# A two-helix minibinder for the small subunit of exodeoxyribonuclease 7

We begin with a minibinder of 93 residues that lays two helices along a largely helical target, the exodeoxyribonuclease 7 small subunit from Actinomycetota.

The target: MSGDDTPAPGTPVSFEEALGRLDRIVARLEGGEVGLEEALQLFEEGQRQVAVCRERLTAAKERIEELTGTSGDRPNQDAGDENPF

The starting design: EKEKEKEKEKEKEKEKIKKIFKKFKSEIKATISLIKKLMKILEKIIEINDDNDDDDEEEEELLEAFEKNLEFITEYEEMLEDVKRKAKELIKQ

Structure prediction before any mutation:
């Protein structure tokens, strides 16, 4: 752990945290009357969290394709590591 | 007479904003559902490869469904940006 994994300022949160934030945003919007200014902040935050989720899902698919060989020739891995993690 | 027209205009603006909020809420809820569906699709693809069931046709169908649902999310993001912009314009009035 040499610290090269340290996220830069403004780095998106984890997928699970982003999804949890989205659930909370919906609950806030459903729970009662929301002021216009707060609603805008919720919209902006929601938009950011959706982008995080989309980017993470895209990266996950690309990694799965890489491990299964779908993006190119299928690797010869009959007896081998089949765990994408 | 002028004051009544201004009050009607303000009420119409409030209704526009209210519709924008309702639409935005509906769109973000649909987007969350799609995100969760995409997660399940990826989990299924992993299961296919993990069970030594090399059904390439099913995997290809799942990847196609993933891409289709991902495009829907991108479309929602564009709609959300437009709705957000319109809401900001109404607030600045």
């Amino acid at each position: 752990m040499s610290g090269d994994d340290t996220p830069a300022p403004g780095t998106p949160v984890s997928f699970e945290e982003a999804l949890g934030r989205l659930d909370r945003i919906v609950a806030r919007l459903e729970g009662g009357e929301v002021g216009l200014e707060e609603a805008l902040q919720l919209f902006e935050e929601g938009q950011r969290q959706v982008a995080v989720c989309r980017e993470r899902l895209t990266a996950a698919k690309e990694r799965i394709e890489e491990l299964t060989g779908t993006s190119g020739d299928r690797p010869n891995q009959d007896a081998g590591d089949e765990n994408p993690f | 007479e002028k004051e009544k027209e201004k009050e009607k205009e303000k009420e119409k603006e409030k209704e526009k904003i209210k519709k924008i909020f309702k639409k935005f809420k509906s769109e973000i809820k649909a987007t969350i559902s799609l995100i969760k569906k995409l997660m399940k699709i990826l989990e299924k693809i992993i299961e296919i490869n993990d069970d030594n069931d090399d059904d390439d046709e099913e995997e290809e169908e799942l990847l196609e469904a993933f891409e289709k649902n991902l495009e829907f999310i991108t479309e929602y993001e564009e709609m959300l940006e437009d709705v957000k912009r319109k809401a900001k314009e109404l607030i600045k009035q």

The binder's first helix follows a hydrophobic strip that includes target Leu36, Phe43, Phe15 and Ile64. Its second helix runs back alongside, forming salt bridges with target Lys61, Arg54 and Glu44. Every structure and outcome here is a computed prediction, untested in the laboratory. Each candidate is built from, and compared with, the best design so far, which we call the template.

## Around target Leu57 and Ile64

Our first replacement is phenylalanine 66 to methionine, in the second helix, where the ring rests on target Leu57 and Lys61. Predicted affinity is essentially unchanged, and the template stays. Methionine keeps only the lysine contact, though shifts in neighbouring contacts may compensate.

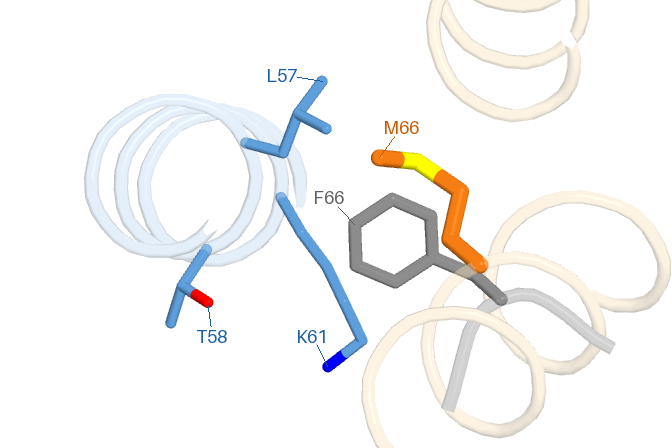
Phenylalanine 66 to methionine, with the old side chain in gray, the new one in orange, and target Leu57, Thr58 and Lys61 in blue. Only one of the repeated predictions is pictured each time, with dashes for its possible hydrogen bonds; the discussion ignores those that don't recur across predictions.

Now take isoleucine 46 to tryptophan, late in the first helix, where isoleucine touches target Ile64 and Pro84. This candidate comes out ahead in the prediction and becomes the template. Tryptophan keeps both contacts and adds target Leu67, probably burying more hydrophobic surface.

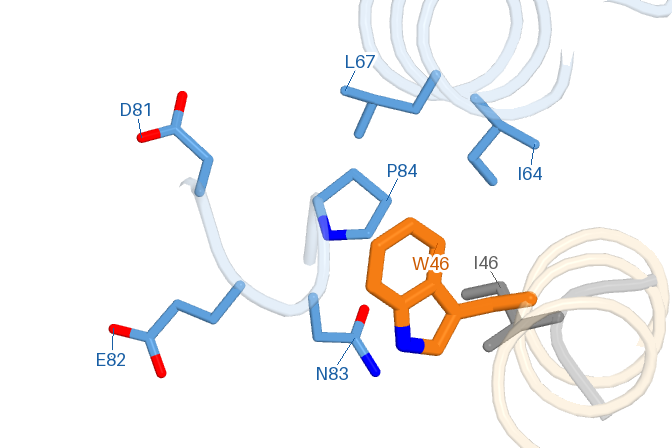
Isoleucine 46 to tryptophan, beside target Ile64, Leu67 and Pro84.

## The patch around target Phe43

Three first-helix replacements come together: isoleucine 20 to tryptophan, phenylalanine 24 to valine, and isoleucine 35 to glutamine. Binder Ile20 and Phe24 share target Phe43, with the ring also reaching target Leu29 and Leu42, while binder Ile35 meets target Phe15 and Cys53. Predicted affinity is lower. Glutamine keeps its partners, tryptophan finds no stable one, and valine retains only target Phe43. Thinner packing is plausible, but we cannot single out one replacement.

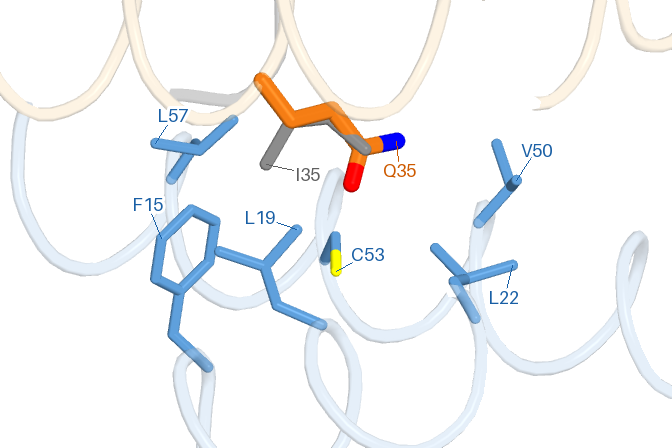
Isoleucine 35 to glutamine, near target Phe15, Leu19 and Cys53.

Nearby we have phenylalanine 21 to tyrosine, at a ring that touches target Val34, Ala39 and Phe43. The prediction is about level, so we keep the template. Tyrosine hydrogen-bonds to the backbone of target Val34 and Leu36 but leaves target Phe43, perhaps an even trade.

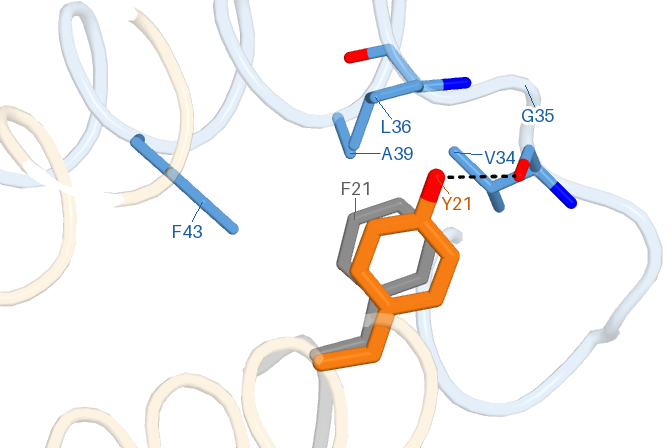
Phenylalanine 21 to tyrosine, with target Val34, Leu36 and Ala39.

## Along the target helix from Arg54 to Leu67

Consider phenylalanine 66 to leucine, again at the ring lying on target Leu57 and Lys61. The candidate comes out behind in the prediction. Leucine loses target Leu57, but so does methionine without penalty, so that loss alone does not explain it.

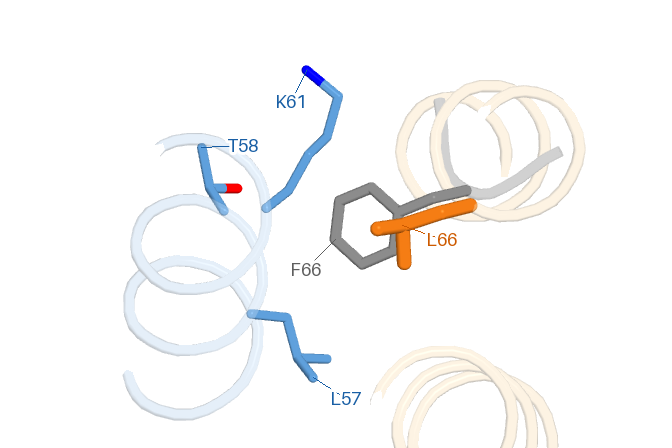
Phenylalanine 66 to leucine, facing target Leu57, Thr58 and Lys61.

Next is leucine 42 to asparagine, where the first helix meets target Leu57, Ala60, Lys61 and Ile64. This is predicted to stabilize the complex, and we carry it forward. Asparagine only grazes target Ala60 and Ile64, while binder Asn49 gains target Leu67 and binder Leu63 gains target Ile64. The helices may settle differently, but the contacts give no clear reason.

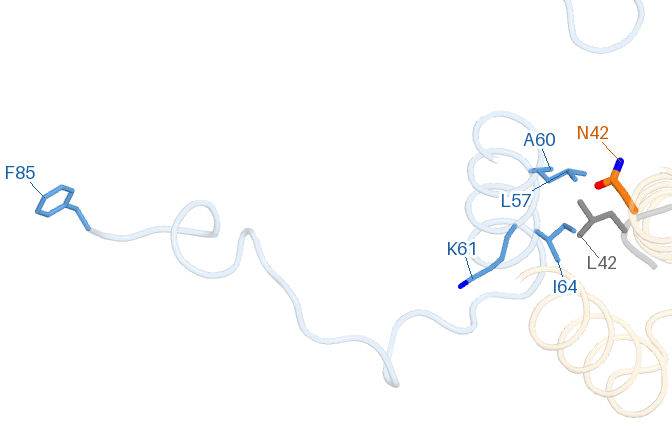
Leucine 42 to asparagine, among target Leu57, Ala60, Lys61 and Ile64.

On the same helix, we pair leucine 38 to isoleucine with isoleucine 45 to lysine. The original residues touch target Leu57 and Ile64, respectively. Predicted affinity is far lower, and the binder cannot be placed reliably. A charge beside hydrophobic surface could be costly, as could the altered shape at position 38.

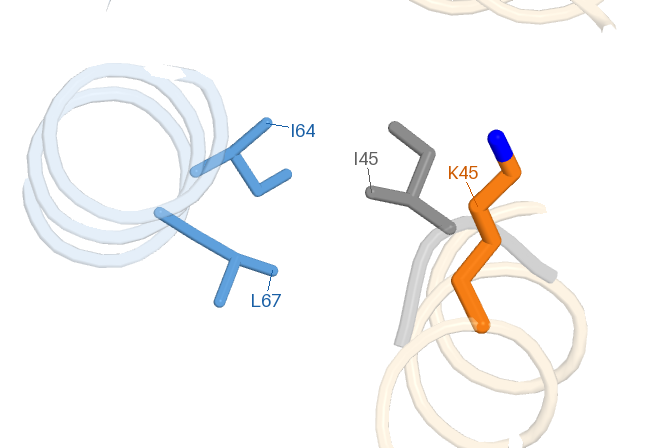
Isoleucine 45 to lysine, overlaid on the earlier design's pose beside target Ile64 and Leu67.

What about leucine 38 to isoleucine alone, at the contact with target Leu57? It comes out far behind in the prediction, with no trustworthy arrangement of the chains. This template may tolerate branching near the backbone poorly here, though we have no contacts to confirm that.

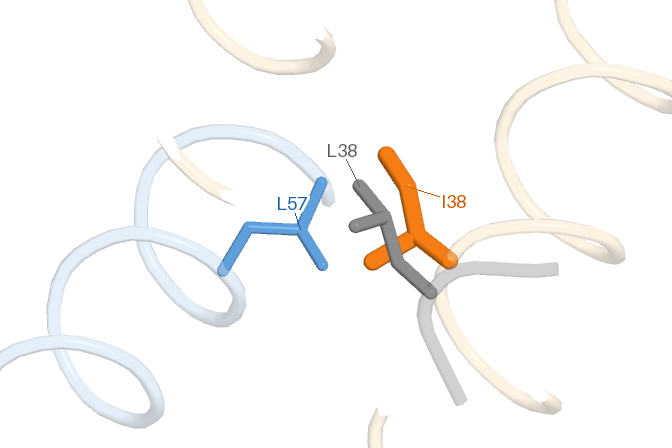
Leucine 38 to isoleucine, opposite target Leu57.

Then comes isoleucine 45 to valine, where isoleucine leans on target Ile64. This is predicted to destabilize the complex greatly, and the binding geometry becomes uncertain. Valine is just one carbon smaller, which suggests that reach matters here.

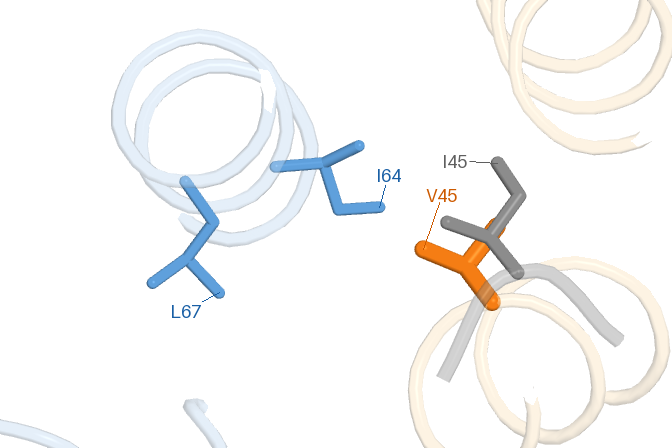
Isoleucine 45 to valine, near target Ile64 and Leu67.

In the second helix we have isoleucine 73 to glutamate, at a side chain lying against target Arg54. Predicted affinity is much lower, and no dependable placement emerges. You might expect a salt bridge, but the isoleucine may matter as nonpolar cover for the arginine's carbon chain.

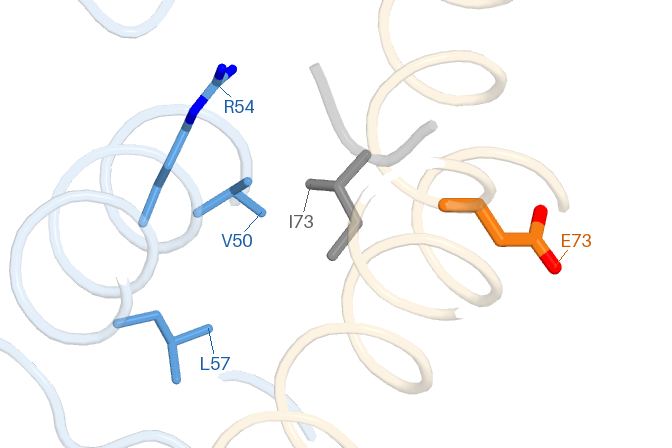
Isoleucine 73 to glutamate, with target Val50, Arg54 and Leu57.

## Near target Phe43 and Glu65

This candidate combines phenylalanine 24 to methionine with glutamate 67 to lysine. The ring touches target Leu29 and Phe43; the glutamate, on the second helix, touches target Lys61 and sits near target Glu65. Predicted affinity is higher, and both replacements enter the template. Methionine fits against target Ala39, Leu40 and Phe43, and lysine forms a salt bridge with target Glu65. Turning repulsion into attraction probably helps, although the two effects are not separated.

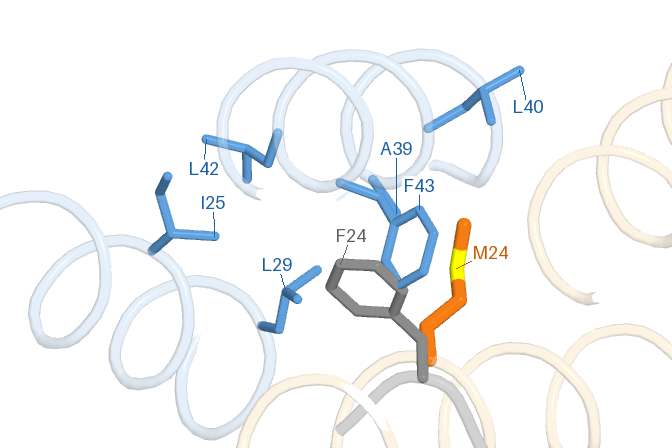
Phenylalanine 24 to methionine, among target Leu29, Ala39, Leu40 and Phe43.

Another pair is isoleucine 20 to glutamine and leucine 63 to phenylalanine. The isoleucine brushes target Leu36, and the leucine, early in the second helix, meets target Ile64 and Glu65. The pair comes out behind in the prediction. Glutamine makes no lasting contact, phenylalanine adds target Lys61, and binder Lys67 loses its salt bridge, possibly crowded by the ring.

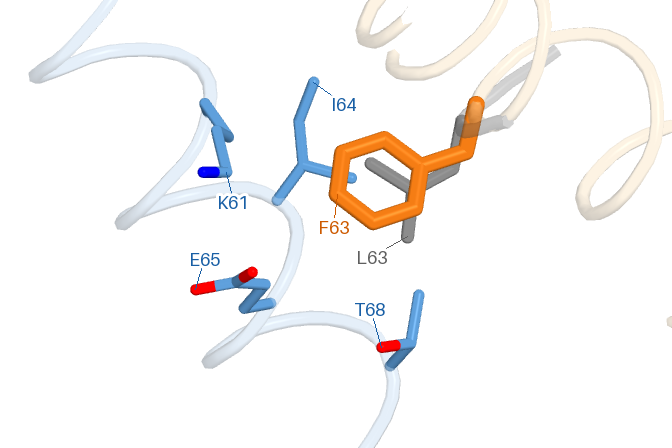
Leucine 63 to phenylalanine, beside target Lys61, Ile64 and Glu65.

Further along that helix is leucine 80 to methionine, where leucine contacts target Phe43 and Gln47. The replacement is predicted to stabilize the complex and joins the template. Its partners stay the same, so the flexible chain may simply fit them better.

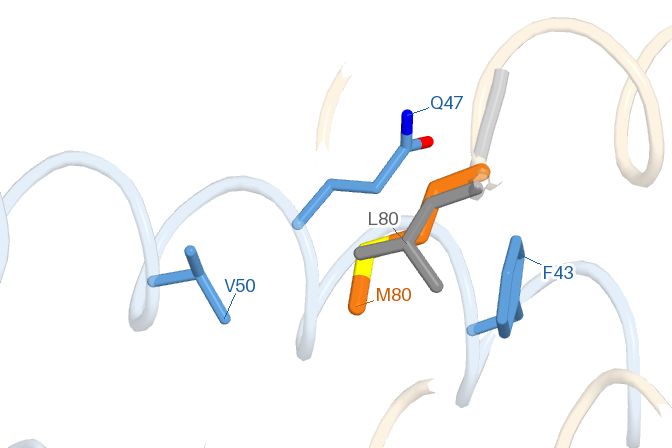
Leucine 80 to methionine, facing target Phe43, Gln47 and Val50.

Now we combine methionine 24 to phenylalanine with leucine 38 to isoleucine. Methionine lies on target Ala39, Leu40 and Phe43, and leucine on target Leu57. Predicted affinity hardly moves, and the template stands. Both new residues keep those partners. Notice that the same isoleucine is very costly in an earlier template, so its effect seems to depend on its surroundings.

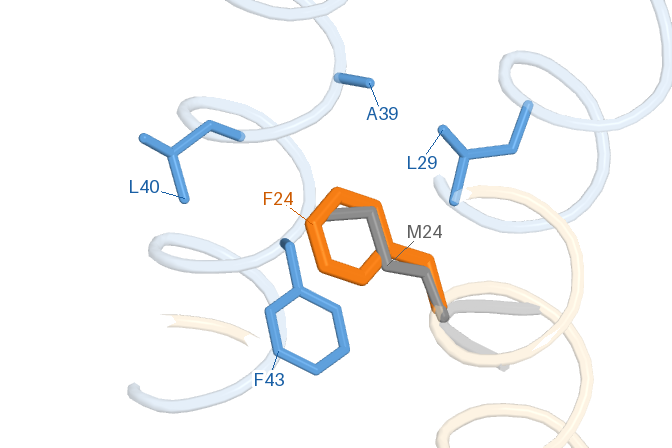
Methionine 24 to phenylalanine, with target Ala39, Leu40 and Phe43.

Take methionine 24 to isoleucine together with lysine 36 to tyrosine. Methionine has those same three partners, and the first-helix lysine touches target Leu19. The candidate comes out far behind in the prediction. Tyrosine keeps that contact and hydrogen-bonds to target Asp23, while isoleucine trades target Ala39 and Leu40 for Leu29. That shift may be the cost, but either replacement could be responsible.

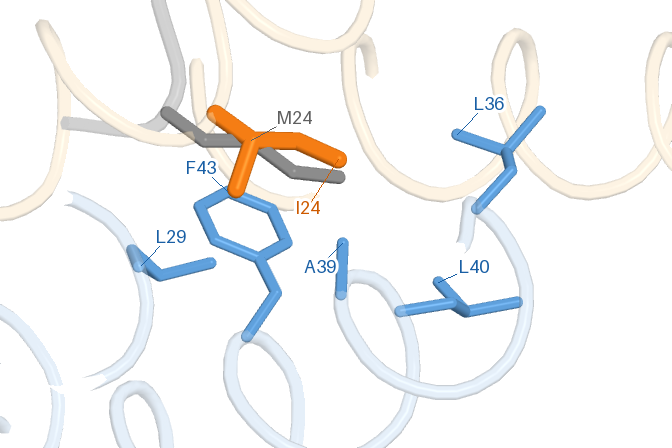
Methionine 24 to isoleucine, near target Leu29, Ala39, Leu40 and Phe43.

With methionine 24 to alanine, only the residue covering target Ala39, Leu40 and Phe43 changes. Predicted affinity is far lower. Alanine reaches just the phenylalanine, supporting the idea that this patch needs a large hydrophobic side chain.

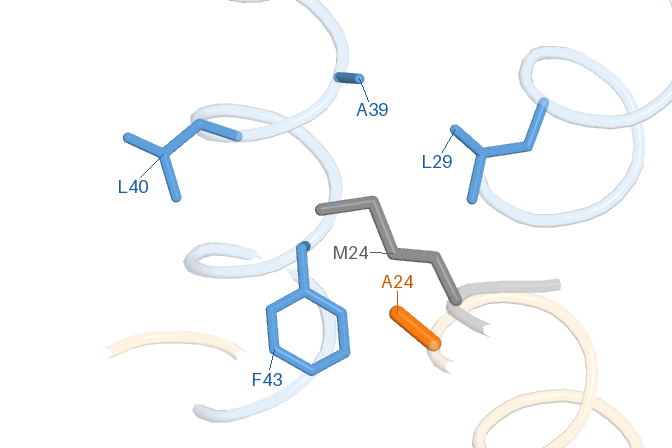
Methionine 24 to alanine, beside target Ala39, Leu40 and Phe43.

## Between target Phe15 and Leu57

Here we have isoleucine 35 to serine, glutamate 59 to lysine, and glutamate 61 to lysine. The isoleucine touches target Phe15, Leu19, Cys53 and Leu57; on the binder's second helix, Glu59 skims target Thr68 and Glu61 has no regular partner. This comes out ahead in the prediction, and all three are kept. Serine retains only target Phe15, and the lysines add no contacts. Reducing negative charge near an acidic target might help, but the contacts do not settle the cause.

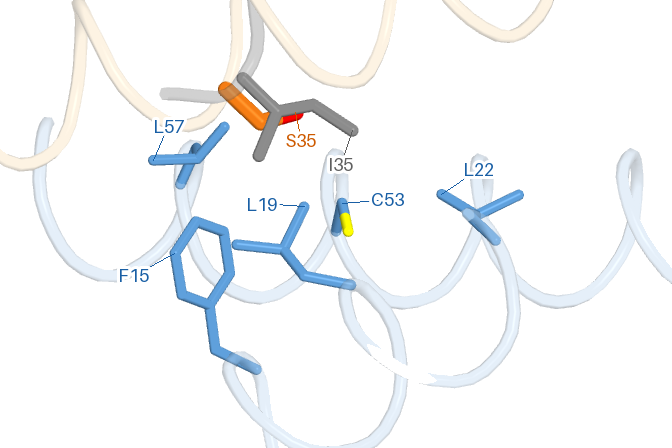
Isoleucine 35 to serine, among target Phe15, Leu19, Cys53 and Leu57.

One helical turn on from the serine is leucine 38 to phenylalanine, where leucine rests against target Leu57. This is predicted to destabilize the complex severely. The ring keeps that contact, but binder Asn42, Leu70 and Ile73 lose target Ile64, Leu57 and Arg54, respectively. Its bulk may push the neighbouring surfaces apart.

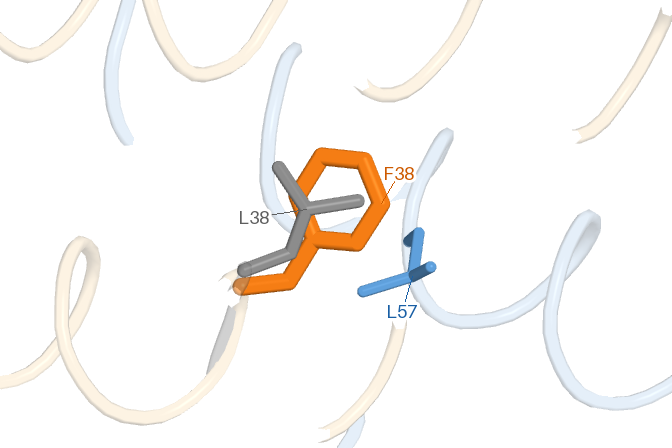
Leucine 38 to phenylalanine, against target Leu57.

## The interface as a whole

The best design is our last template, with predicted affinity far higher than at the start. It carries Met24, Ser35, Asn42, Trp46, Lys59, Lys61, Lys67 and Met80.

Its sequence: EKEKEKEKEKEKEKEKIKKIFKKMKSEIKATISLSKKLMKINEKIWEINDDNDDDDEEKEKLLEAFKKNLEFITEYEEMMEDVKRKAKELIKQ

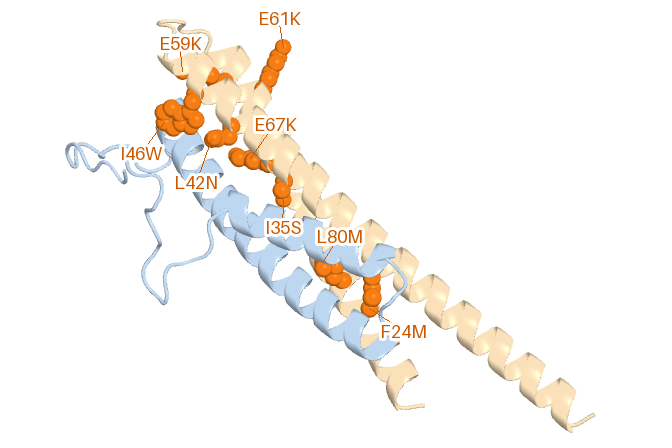
The final complex, with the target in pale blue, the binder in pale orange, and side chains that differ from the start as orange spheres.

So what does this target want? At one end, the predictions favor generous hydrophobic cover around target Ala39 and Phe43: an aromatic ring at binder position 21, methionine or phenylalanine at 24, and methionine at 80. In the middle, they favor binder Leu38 and Phe66 on target Leu57, and binder Ile73 on target Arg54. At the other end, they favor binder Ile45 and Trp46 on target Ile64 and Leu67, and probably a positive charge at binder position 67 facing target Glu65. Salt bridges to target Glu30, Glu44 and Arg54 complete the modelled interface, while binder positions 35 and 42 accept small polar residues.

The predictions argue against short side chains at binder positions 24 and 45, glutamate at 73, leucine at 66, and phenylalanine at 38, where even isoleucine is a risk.